Q: What is the target, and which part of it does the antibody face?

A: It is a biotin attachment protein from an Acidimicrobiia bacterium, possibly just one domain. The modelled site spans several strands and neighbouring loops, mixing hydrophobic, polar and charged side chains.

Q: Here are the starting sequences.

Target: MQVILPKWGVSMQDAVLIRWLKAVGAPVVKGEPLAEFETDKVEVELESPASGVLTRVYASEDDIVDVGAVIAEIQETP

Antibody Fv: VH: QVQLQQSGPELVKPGASVKMSCKASGYTITSDPIGWVKQRTGQGLEWIGEILPIIDLTYYNEKFKDKATLTADKSSNTAYMQLSSLTSEDSAVYFCARLPRETAYSMAYWGQGTTVTVSS VL: DIELTQSPASLSASVGETVTITCRASGNVNKLLAWYQQKQGKSPQLLVYKASKLADGVPSRFSGSGSGTQYSLKINSLQPEDFGSYYCQHNFNPSSITFGGGTKLEIK

This is the structural model for those sequences.
Amino acid sequence: MQVILPKWGVSMQDAVLIRWLKAVGAPVVKGEPLAEFETDKVEVELESPASGVLTRVYASEDDIVDVGAVIAEIQETP
Amino acid sequence: QVQLQQSGPELVKPGASVKMSCKASGYTITSDPIGWVKQRTGQGLEWIGEILPIIDLTYYNEKFKDKATLTADKSSNTAYMQLSSLTSEDSAVYFCARLPRETAYSMAYWGQGTTVTVSS
Amino acid sequence: DIELTQSPASLSASVGETVTITCRASGNVNKLLAWYQQKQGKSPQLLVYKASKLADGVPSRFSGSGSGTQYSLKINSLQPEDFGSYYCQHNFNPSSITFGGGTKLEIK
Repeated sequence: MQVILPKWGVSMQDAVLIRWLKAVGAPVVKGEPLAEFETDKVEVELESPASGVLTRVYASEDDIVDVGAVIAEIQETP
Repeated sequence: QVQLQQSGPELVKPGASVKMSCKASGYTITSDPIGWVKQRTGQGLEWIGEILPIIDLTYYNEKFKDKATLTADKSSNTAYMQLSSLTSEDSAVYFCARLPRETAYSMAYWGQGTTVTVSS
Repeated sequence: DIELTQSPASLSASVGETVTITCRASGNVNKLLAWYQQKQGKSPQLLVYKASKLADGVPSRFSGSGSGTQYSLKINSLQPEDFGSYYCQHNFNPSSITFGGGTKLEIK
């Protein structure tokens, strides 16, 4: 499953990745925080859209990430 | 400084299996996926699959799912690919590549290739 | 599932010319597209990743662009060392990675 940066605010175009909360190879549960972003000076937690294993992360700390960009990959568990 | 050294050429008979190696130096293979690519003489590049050695997770192109087996040995910093039930269609050069996070998992470092020749 | 259609399949050009190679995806690859150069008898080398980022050591005469399903590689002022084969590749999903069919760039 591709993890995208969602639109949290009506005027939001991008966000800054503050940190990842899970490492590549770690198990993740749907709804669990994966990362912290800053948008319009508000910190927002990105929640996992699925349960499985975090296999790829495409964004690094301090990256400016556009809304709709793919930022991670989750290998879903059945 | 990052290098992927592949094992030497293989001449094999139809129906046999072959296992080739991809030894990494200058980094630890648990850092990133290792991908495998096939190229027949005069042809394009074909994705076989990848392994994420930190958790032994493999992804295969469906075409190669019953042909190739990807493994890794963290202690020797080496990835392996085994090809089974060889036919003339399997005669090709096979590359391994490192897919680093910093290039968005593009194949930034390539081995020199292992040539497999299947002949009767 | 995402297939890459690369155009042209072959191209003849002279040193100093500018050429453009295109790569069309059958679905949105979200700029997770790379370009490789392969000289005959050699391993491929990464030129561009994330559609437009130059890999380390790649000359600035190479540039990548595109979004969605349409991508291109441009080579300004061709040099003798630029002749060879070029491949696009998406890495949008590790279970469905594919290469384009390739473009052979030859001396006129």

How should I read the positions and results?

A: Numbering is sequential along each chain. Antibody residues carry HC or LC, for heavy or light chain; unlabelled residues are the target's. Every structure and outcome here is computed, with no measured affinity behind it. Each mutant is built on and compared with the incumbent, the best design so far.

Q: What does HC I55V/L57I with LC F92A do?

A: It is predicted to be beneficial and becomes the incumbent. In CDR-H2, HC Val55 keeps the contacts with Gly25 and Val53, while HC Ile57 trades Thr55 for Val53 and stays against Gln75. In CDR-L3, LC Phe92 lay against Gln2 and Val70, its backbone hydrogen-bonded to Gln2; alanine only grazes them. The LC Asn91 backbone gains a bond to Tyr58, so less bulk may let this loop settle differently, though no single mutation can be credited.

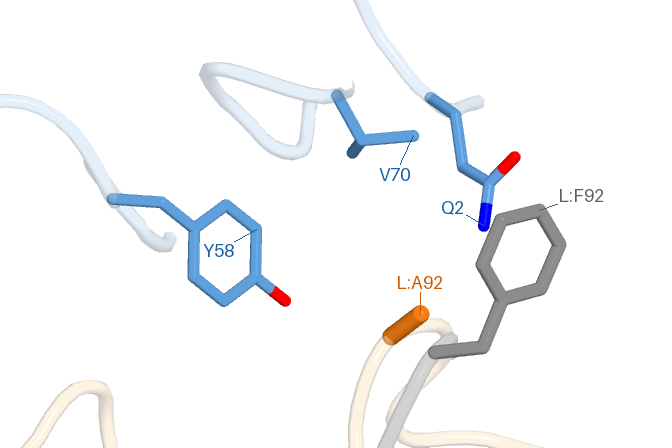
LC F92A beside Gln2, Tyr58 and Val70, with the old side chain gray, the new one orange and target residues blue. In every panel, a dashed line is a polar contact in that particular model; the text follows the consensus of the predictions, so the two can differ.

Q: And HC Y59F/R101Y?

A: Predicted binding is much weaker. HC Phe59 rests against Thr55 and Gln75 but lacks the hydroxyl that bonded to Gln75. In CDR-H3, HC Arg101 lay against Val57, which the stiffer tyrosine hardly reaches.

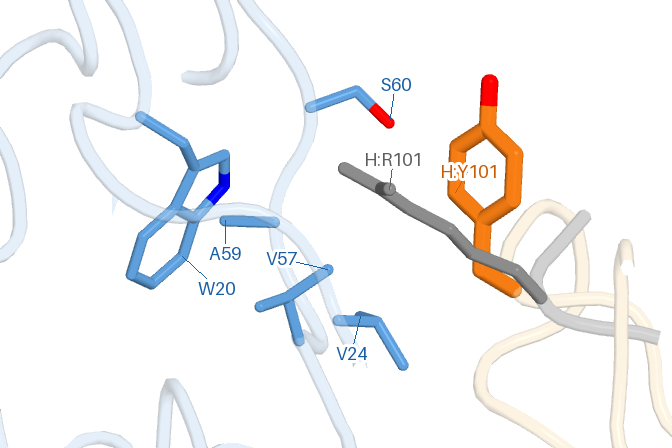
HC R101Y near Val57, Ala59 and Ser60.

Q: How does HC V55L/R101K with LC N91E fare?

A: Computed binding goes down. LC Glu91 forms a salt bridge with Arg56, but the backbone bonds asparagine made to Arg56 and Tyr58 disappear. HC Lys101 only brushes Val57, and although HC Leu55 keeps valine's contacts, HC Ile57 leaves Val53. The new charge pair apparently cannot repay these losses.

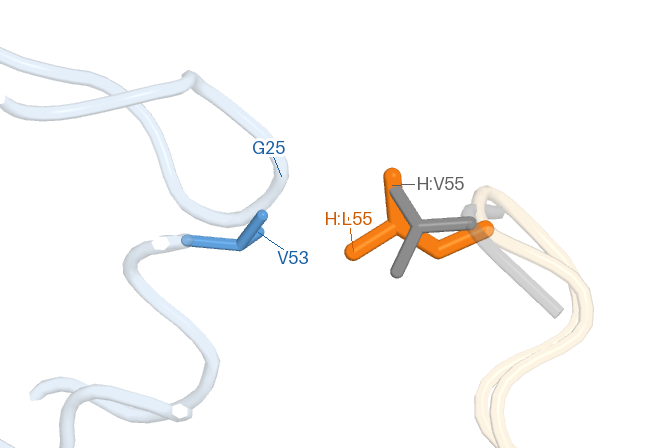
HC V55L beside Gly25 and Val53.

Q: What about HC I57L/R101K/A104L with LC A92G?

A: This is a poorer predicted binder. HC Leu104 presses against Tyr58, which alanine only skimmed, and the LC Gly92 backbone bonds to it. However, LC Lys50 and LC Asn91 lose their bonds to Tyr58, and HC Leu57 misses Val53. HC Lys101 keeps the Val57 contact this time.

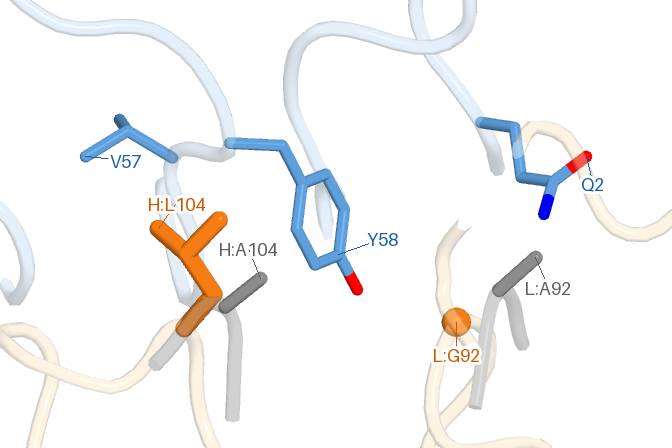
LC A92G and HC A104L with Gln2, Val57 and Tyr58.

Q: What happens with HC I54F/Y59F and LC L32I?

A: They are predicted to be deleterious. HC Phe59 again cannot bond to Gln75, and HC Phe54 stays as peripheral as isoleucine. In CDR-L1, LC Leu32 touched both Tyr58 and Val70, whereas isoleucine reaches only Tyr58. New bonds to Ala59 and Gln2 come with lost CDR-H2 contacts at Thr55 and Val53.

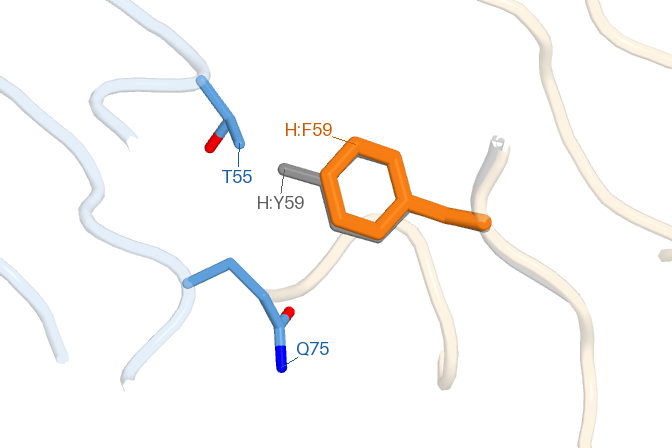
HC Y59F with Thr55 and Gln75, the old binder laid onto the new pose.

Q: And HC I57Y with LC L32F?

A: Computed binding drops sharply. HC Tyr57 gives up Val53 and bonds to Gln75, while HC Tyr59 loses its own bond there. LC Phe32 keeps Tyr58 but not Val70, and LC Asn91 loses its backbone bond to Tyr58. The rings may fit these spots less well than aliphatic side chains.

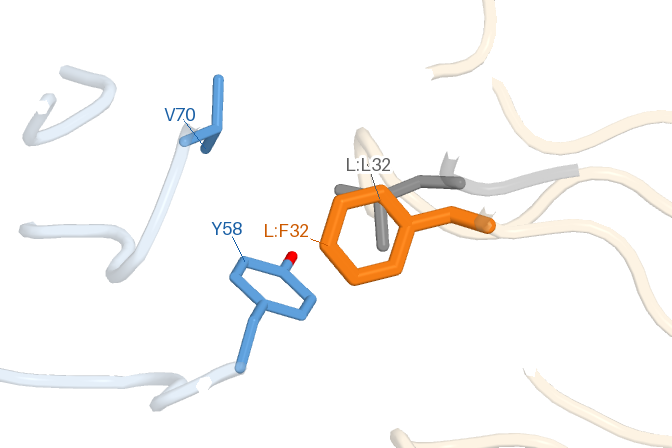
LC L32F beside Tyr58 and Val70.

Q: What comes of HC L99Q/Y105P with LC L32A?

A: The mutant is a far poorer predicted binder, with no reliable placement on the target. HC Leu99 was marginal, but HC Tyr105 lay along Arg56, Val57 and Tyr58 and bonded to the Val57 backbone. Proline cannot supply that hydroxyl, and LC Ala32 removes further hydrophobic surface, which plausibly undermines the interface.

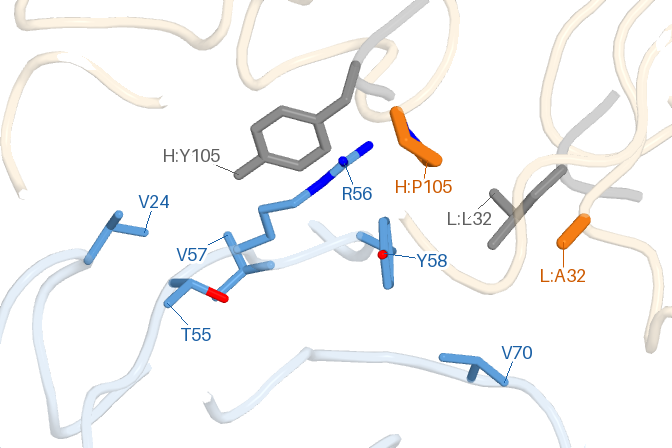
HC Y105P and LC L32A with Arg56, Val57, Tyr58 and Val70.

Q: How about HC Y59H/Y105S?

A: Predicted binding is weaker. HC His59 preserves the hydrogen bond to Gln75, though not the packing. HC Ser105 touches only Arg56, and its hydroxyl presumably sits too close to the main chain to reach Val57.

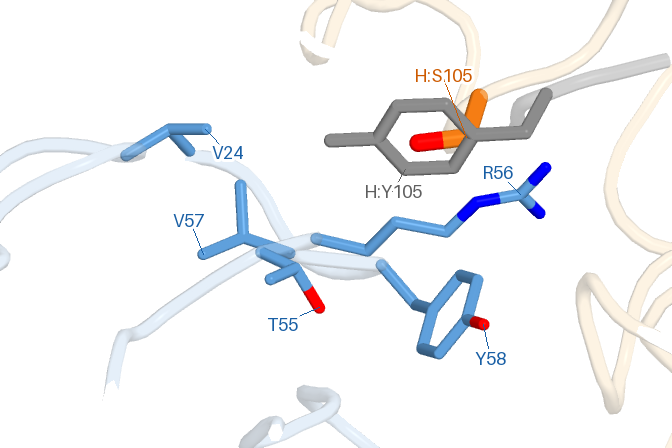
HC Y105S with Arg56, Val57 and Tyr58.

Q: What does HC I54S/Y59L/Y105F give?

A: It is predicted to be strongly deleterious. HC Phe105 still meets Arg56 and Tyr58 but loses Val57, hydrogen bond included. HC Leu59 touches Gln75 without bonding, and HC Ser54 makes no lasting contact. Losing both tyrosine hydroxyls is a plausible cause.

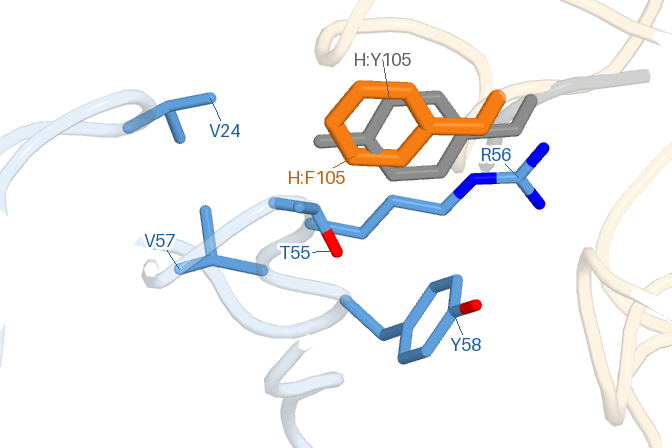
HC Y105F with Arg56, Val57 and Tyr58.

Q: And HC I54T/R101G/Y105R?

A: Computed binding falls steeply, and the complex cannot be modelled with confidence. HC Ile54 contributed little, but both CDR-H3 side chains that covered Val57 are replaced. HC Arg105 might also be repelled by Arg56.

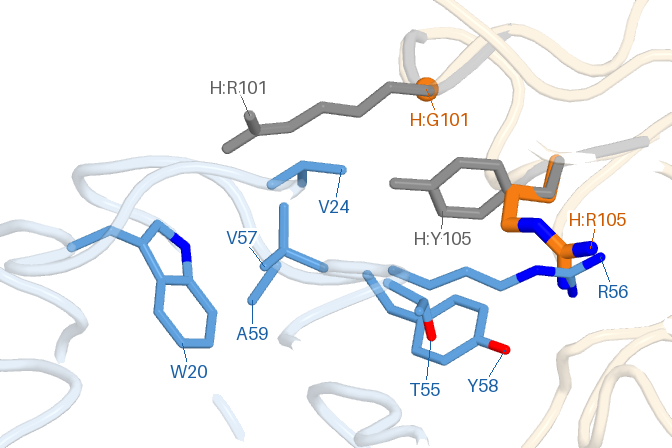
HC Y105R/R101G near Arg56, Val57 and Tyr58, the mutant laid onto the earlier design's pose.

Q: Where does HC I54L/Y59F/Y105M land?

A: It is a poorer predicted binder. HC Met105 contacts Val24, Arg56 and Val57 but leaves Tyr58 and makes no bond to the Val57 backbone. HC Phe59 lacks the Gln75 bond, and HC Leu54 remains marginal. Extra hydrophobic contact around Val24 seems insufficient compensation.

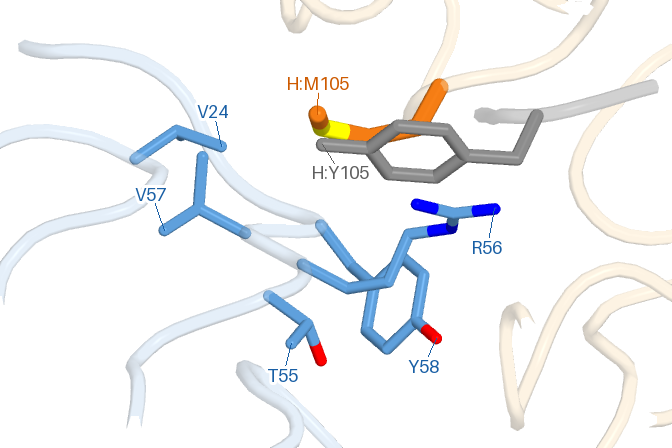
HC Y105M with Val24, Arg56, Val57 and Tyr58.

Q: What about HC Y59D/Y105R?

A: Predicted binding is far weaker, and no trustworthy arrangement emerges. Charged residues replace the tyrosines that held Gln75 and the Arg56 to Tyr58 stretch. Aspartate may be too short, or arginine unwelcome beside Arg56, but there are no dependable contacts to decide it.

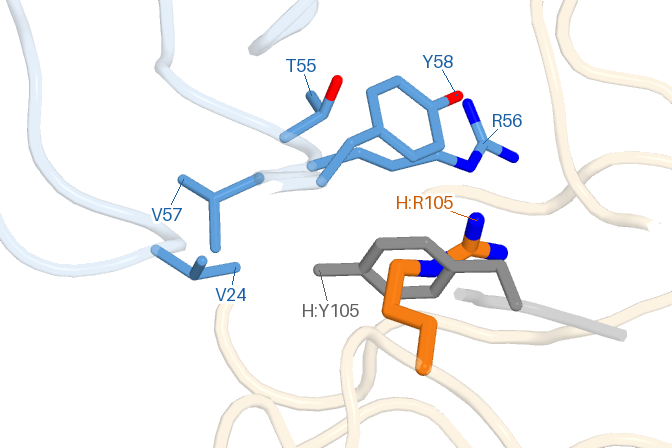
HC Y105R with Arg56, Val57 and Tyr58.

Q: And HC Y59E with LC N91T?

A: Computed binding goes up, making this the incumbent. HC Glu59 bonds to Gln75 without tyrosine's ring. LC Thr91 keeps the backbone bond to Arg56 but not to Tyr58. The gain may lie elsewhere: HC Ser31 and HC Leu52 now reach Val24, and the LC Asn93 backbone bonds to Glu73.

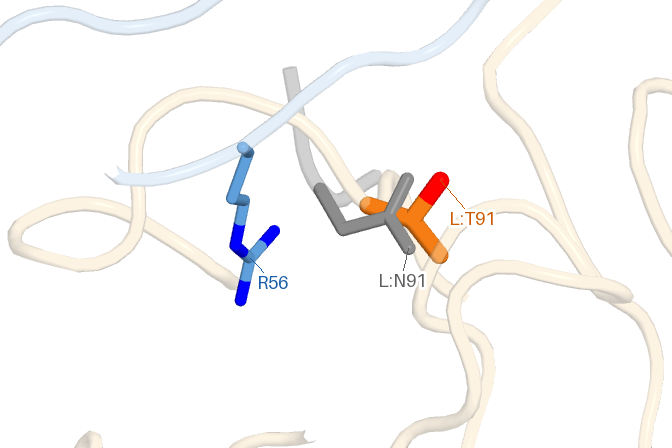
LC N91T beside Arg56.

Q: How does HC S31N with LC V29I/N30H/P94S compare?

A: It is a better predicted binder and takes over as incumbent. LC Pro94 simply rested against Arg56 and Glu73. Serine keeps Arg56 and bonds to Glu73 through both backbone and side chain, using donors proline lacks. LC His30 covers Gly68 and Ala69 where asparagine touched Val70, and LC Ala92 settles against Tyr58. LC Ile29, like valine, stays off the target, HC Asn31 eases away from Val24, and LC Leu32 leaves Val70. The Glu73 bonds are an attractive explanation, but are not isolated.

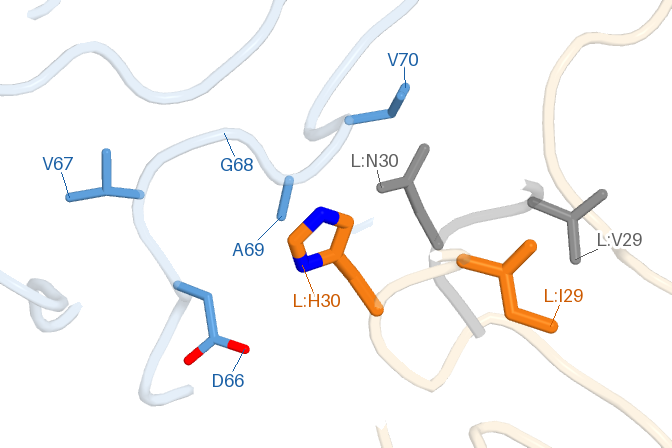
LC N30H/V29I near Gly68, Ala69 and Val70.

Q: What follows from HC L52T/Y105W with LC S94D?

A: The set is predicted to be highly deleterious, and the antibody's placement becomes uncertain. HC Thr52 shortens a side chain that met Val24 and Thr55, HC Trp105 swaps the hydroxyl for bulk, and LC Asp94 puts negative charge where serine bonded to acidic Glu73. Any of these could be responsible.

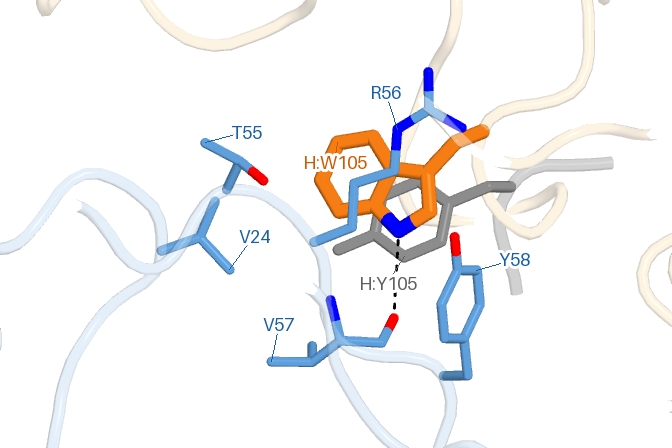
HC Y105W with Arg56, Val57 and Tyr58.

Q: And HC R101I with LC K50Y/A92R?

A: Computed binding goes down a long way. In CDR-L2, LC Lys50 had a salt bridge with Asp63, while tyrosine finds no steady partner. HC Ile101 scarcely meets Val57. LC Arg92 bonds to Gln2 but abandons Tyr58, and LC His30 loses Gly68 and Ala69.

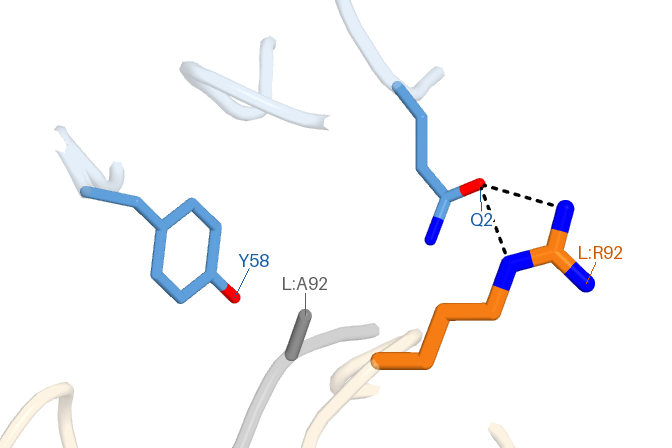
LC A92R with Gln2 and Tyr58.

Q: What about HC I57H/L99E with LC H30W/A92R?

A: Predicted binding is much weaker, despite a new salt bridge from HC Glu99 to Arg56 and added contact between LC Trp30 and Val70. HC His57 loses Val53, LC Arg92 again trades Tyr58 for Gln2, and LC Ser94 loses Arg56 and its side-chain bond to Glu73. Bulk in CDR-L3 may disturb that loop's fit.

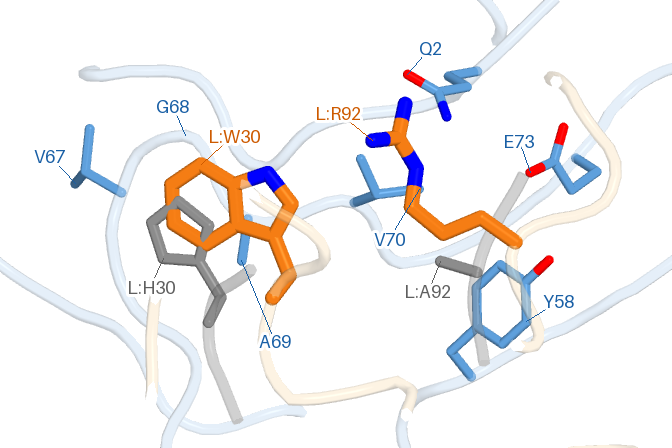
LC H30W/A92R with Gln2, Tyr58, Gly68, Ala69, Val70 and Glu73.

Q: Which design is best overall?

A: The one carrying HC S31N/I55V/L57I/Y59E and LC V29I/N30H/N91T/F92A/P94S. It is a far better predicted binder than the start, with a confidently modelled interface.

Final sequences: VH: QVQLQQSGPELVKPGASVKMSCKASGYTITNDPIGWVKQRTGQGLEWIGEILPIVDITEYNEKFKDKATLTADKSSNTAYMQLSSLTSEDSAVYFCARLPRETAYSMAYWGQGTTVTVSS VL: DIELTQSPASLSASVGETVTITCRASGNIHKLLAWYQQKQGKSPQLLVYKASKLADGVPSRFSGSGSGTQYSLKINSLQPEDFGSYYCQHTANSSSITFGGGTKLEIK

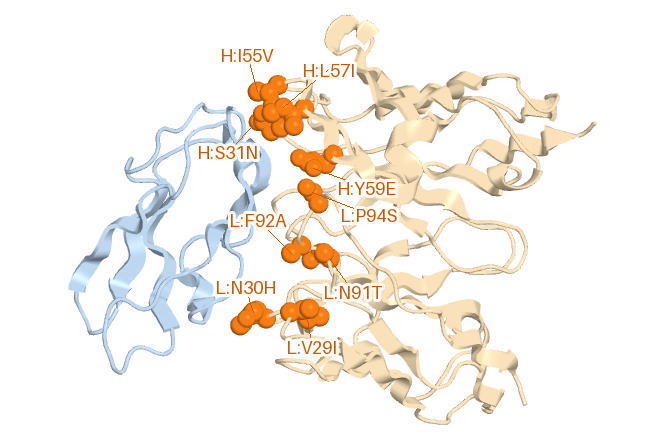
The whole final complex, with the target pale blue, the binder pale orange and side chains that differ from the start as orange spheres.

Q: So what does this target want from a binder?

A: The predictions favor a firm hold on Arg56, Val57 and Tyr58. HC Tyr105 supplies a ring and a hydroxyl, HC Arg101 lies against Val57, and LC Leu32 meets Tyr58. Every mutant replacing one of these has weaker predicted binding, though always alongside other mutations. HC Glu50 pairs with Arg56, and LC Lys50 with Asp63.

Around that core, they favor aliphatic HC Leu52, HC Val55 and HC Ile57 over Val24, Gly25, Val53 and Thr55, and LC His30 over Gly68 and Ala69. In CDR-L3, compact side chains suit the site: LC Thr91 and LC Asn93 make backbone bonds, LC Ala92 fits against Tyr58, and LC Ser94 donates to Glu73. HC position 59 can take glutamate, although its Gln75 bond is absent from the final model.

They disfavor rings at HC position 57 and LC position 32, arginine at LC position 92, and extra acids facing Arg56 when existing hydrogen bonds are lost in exchange.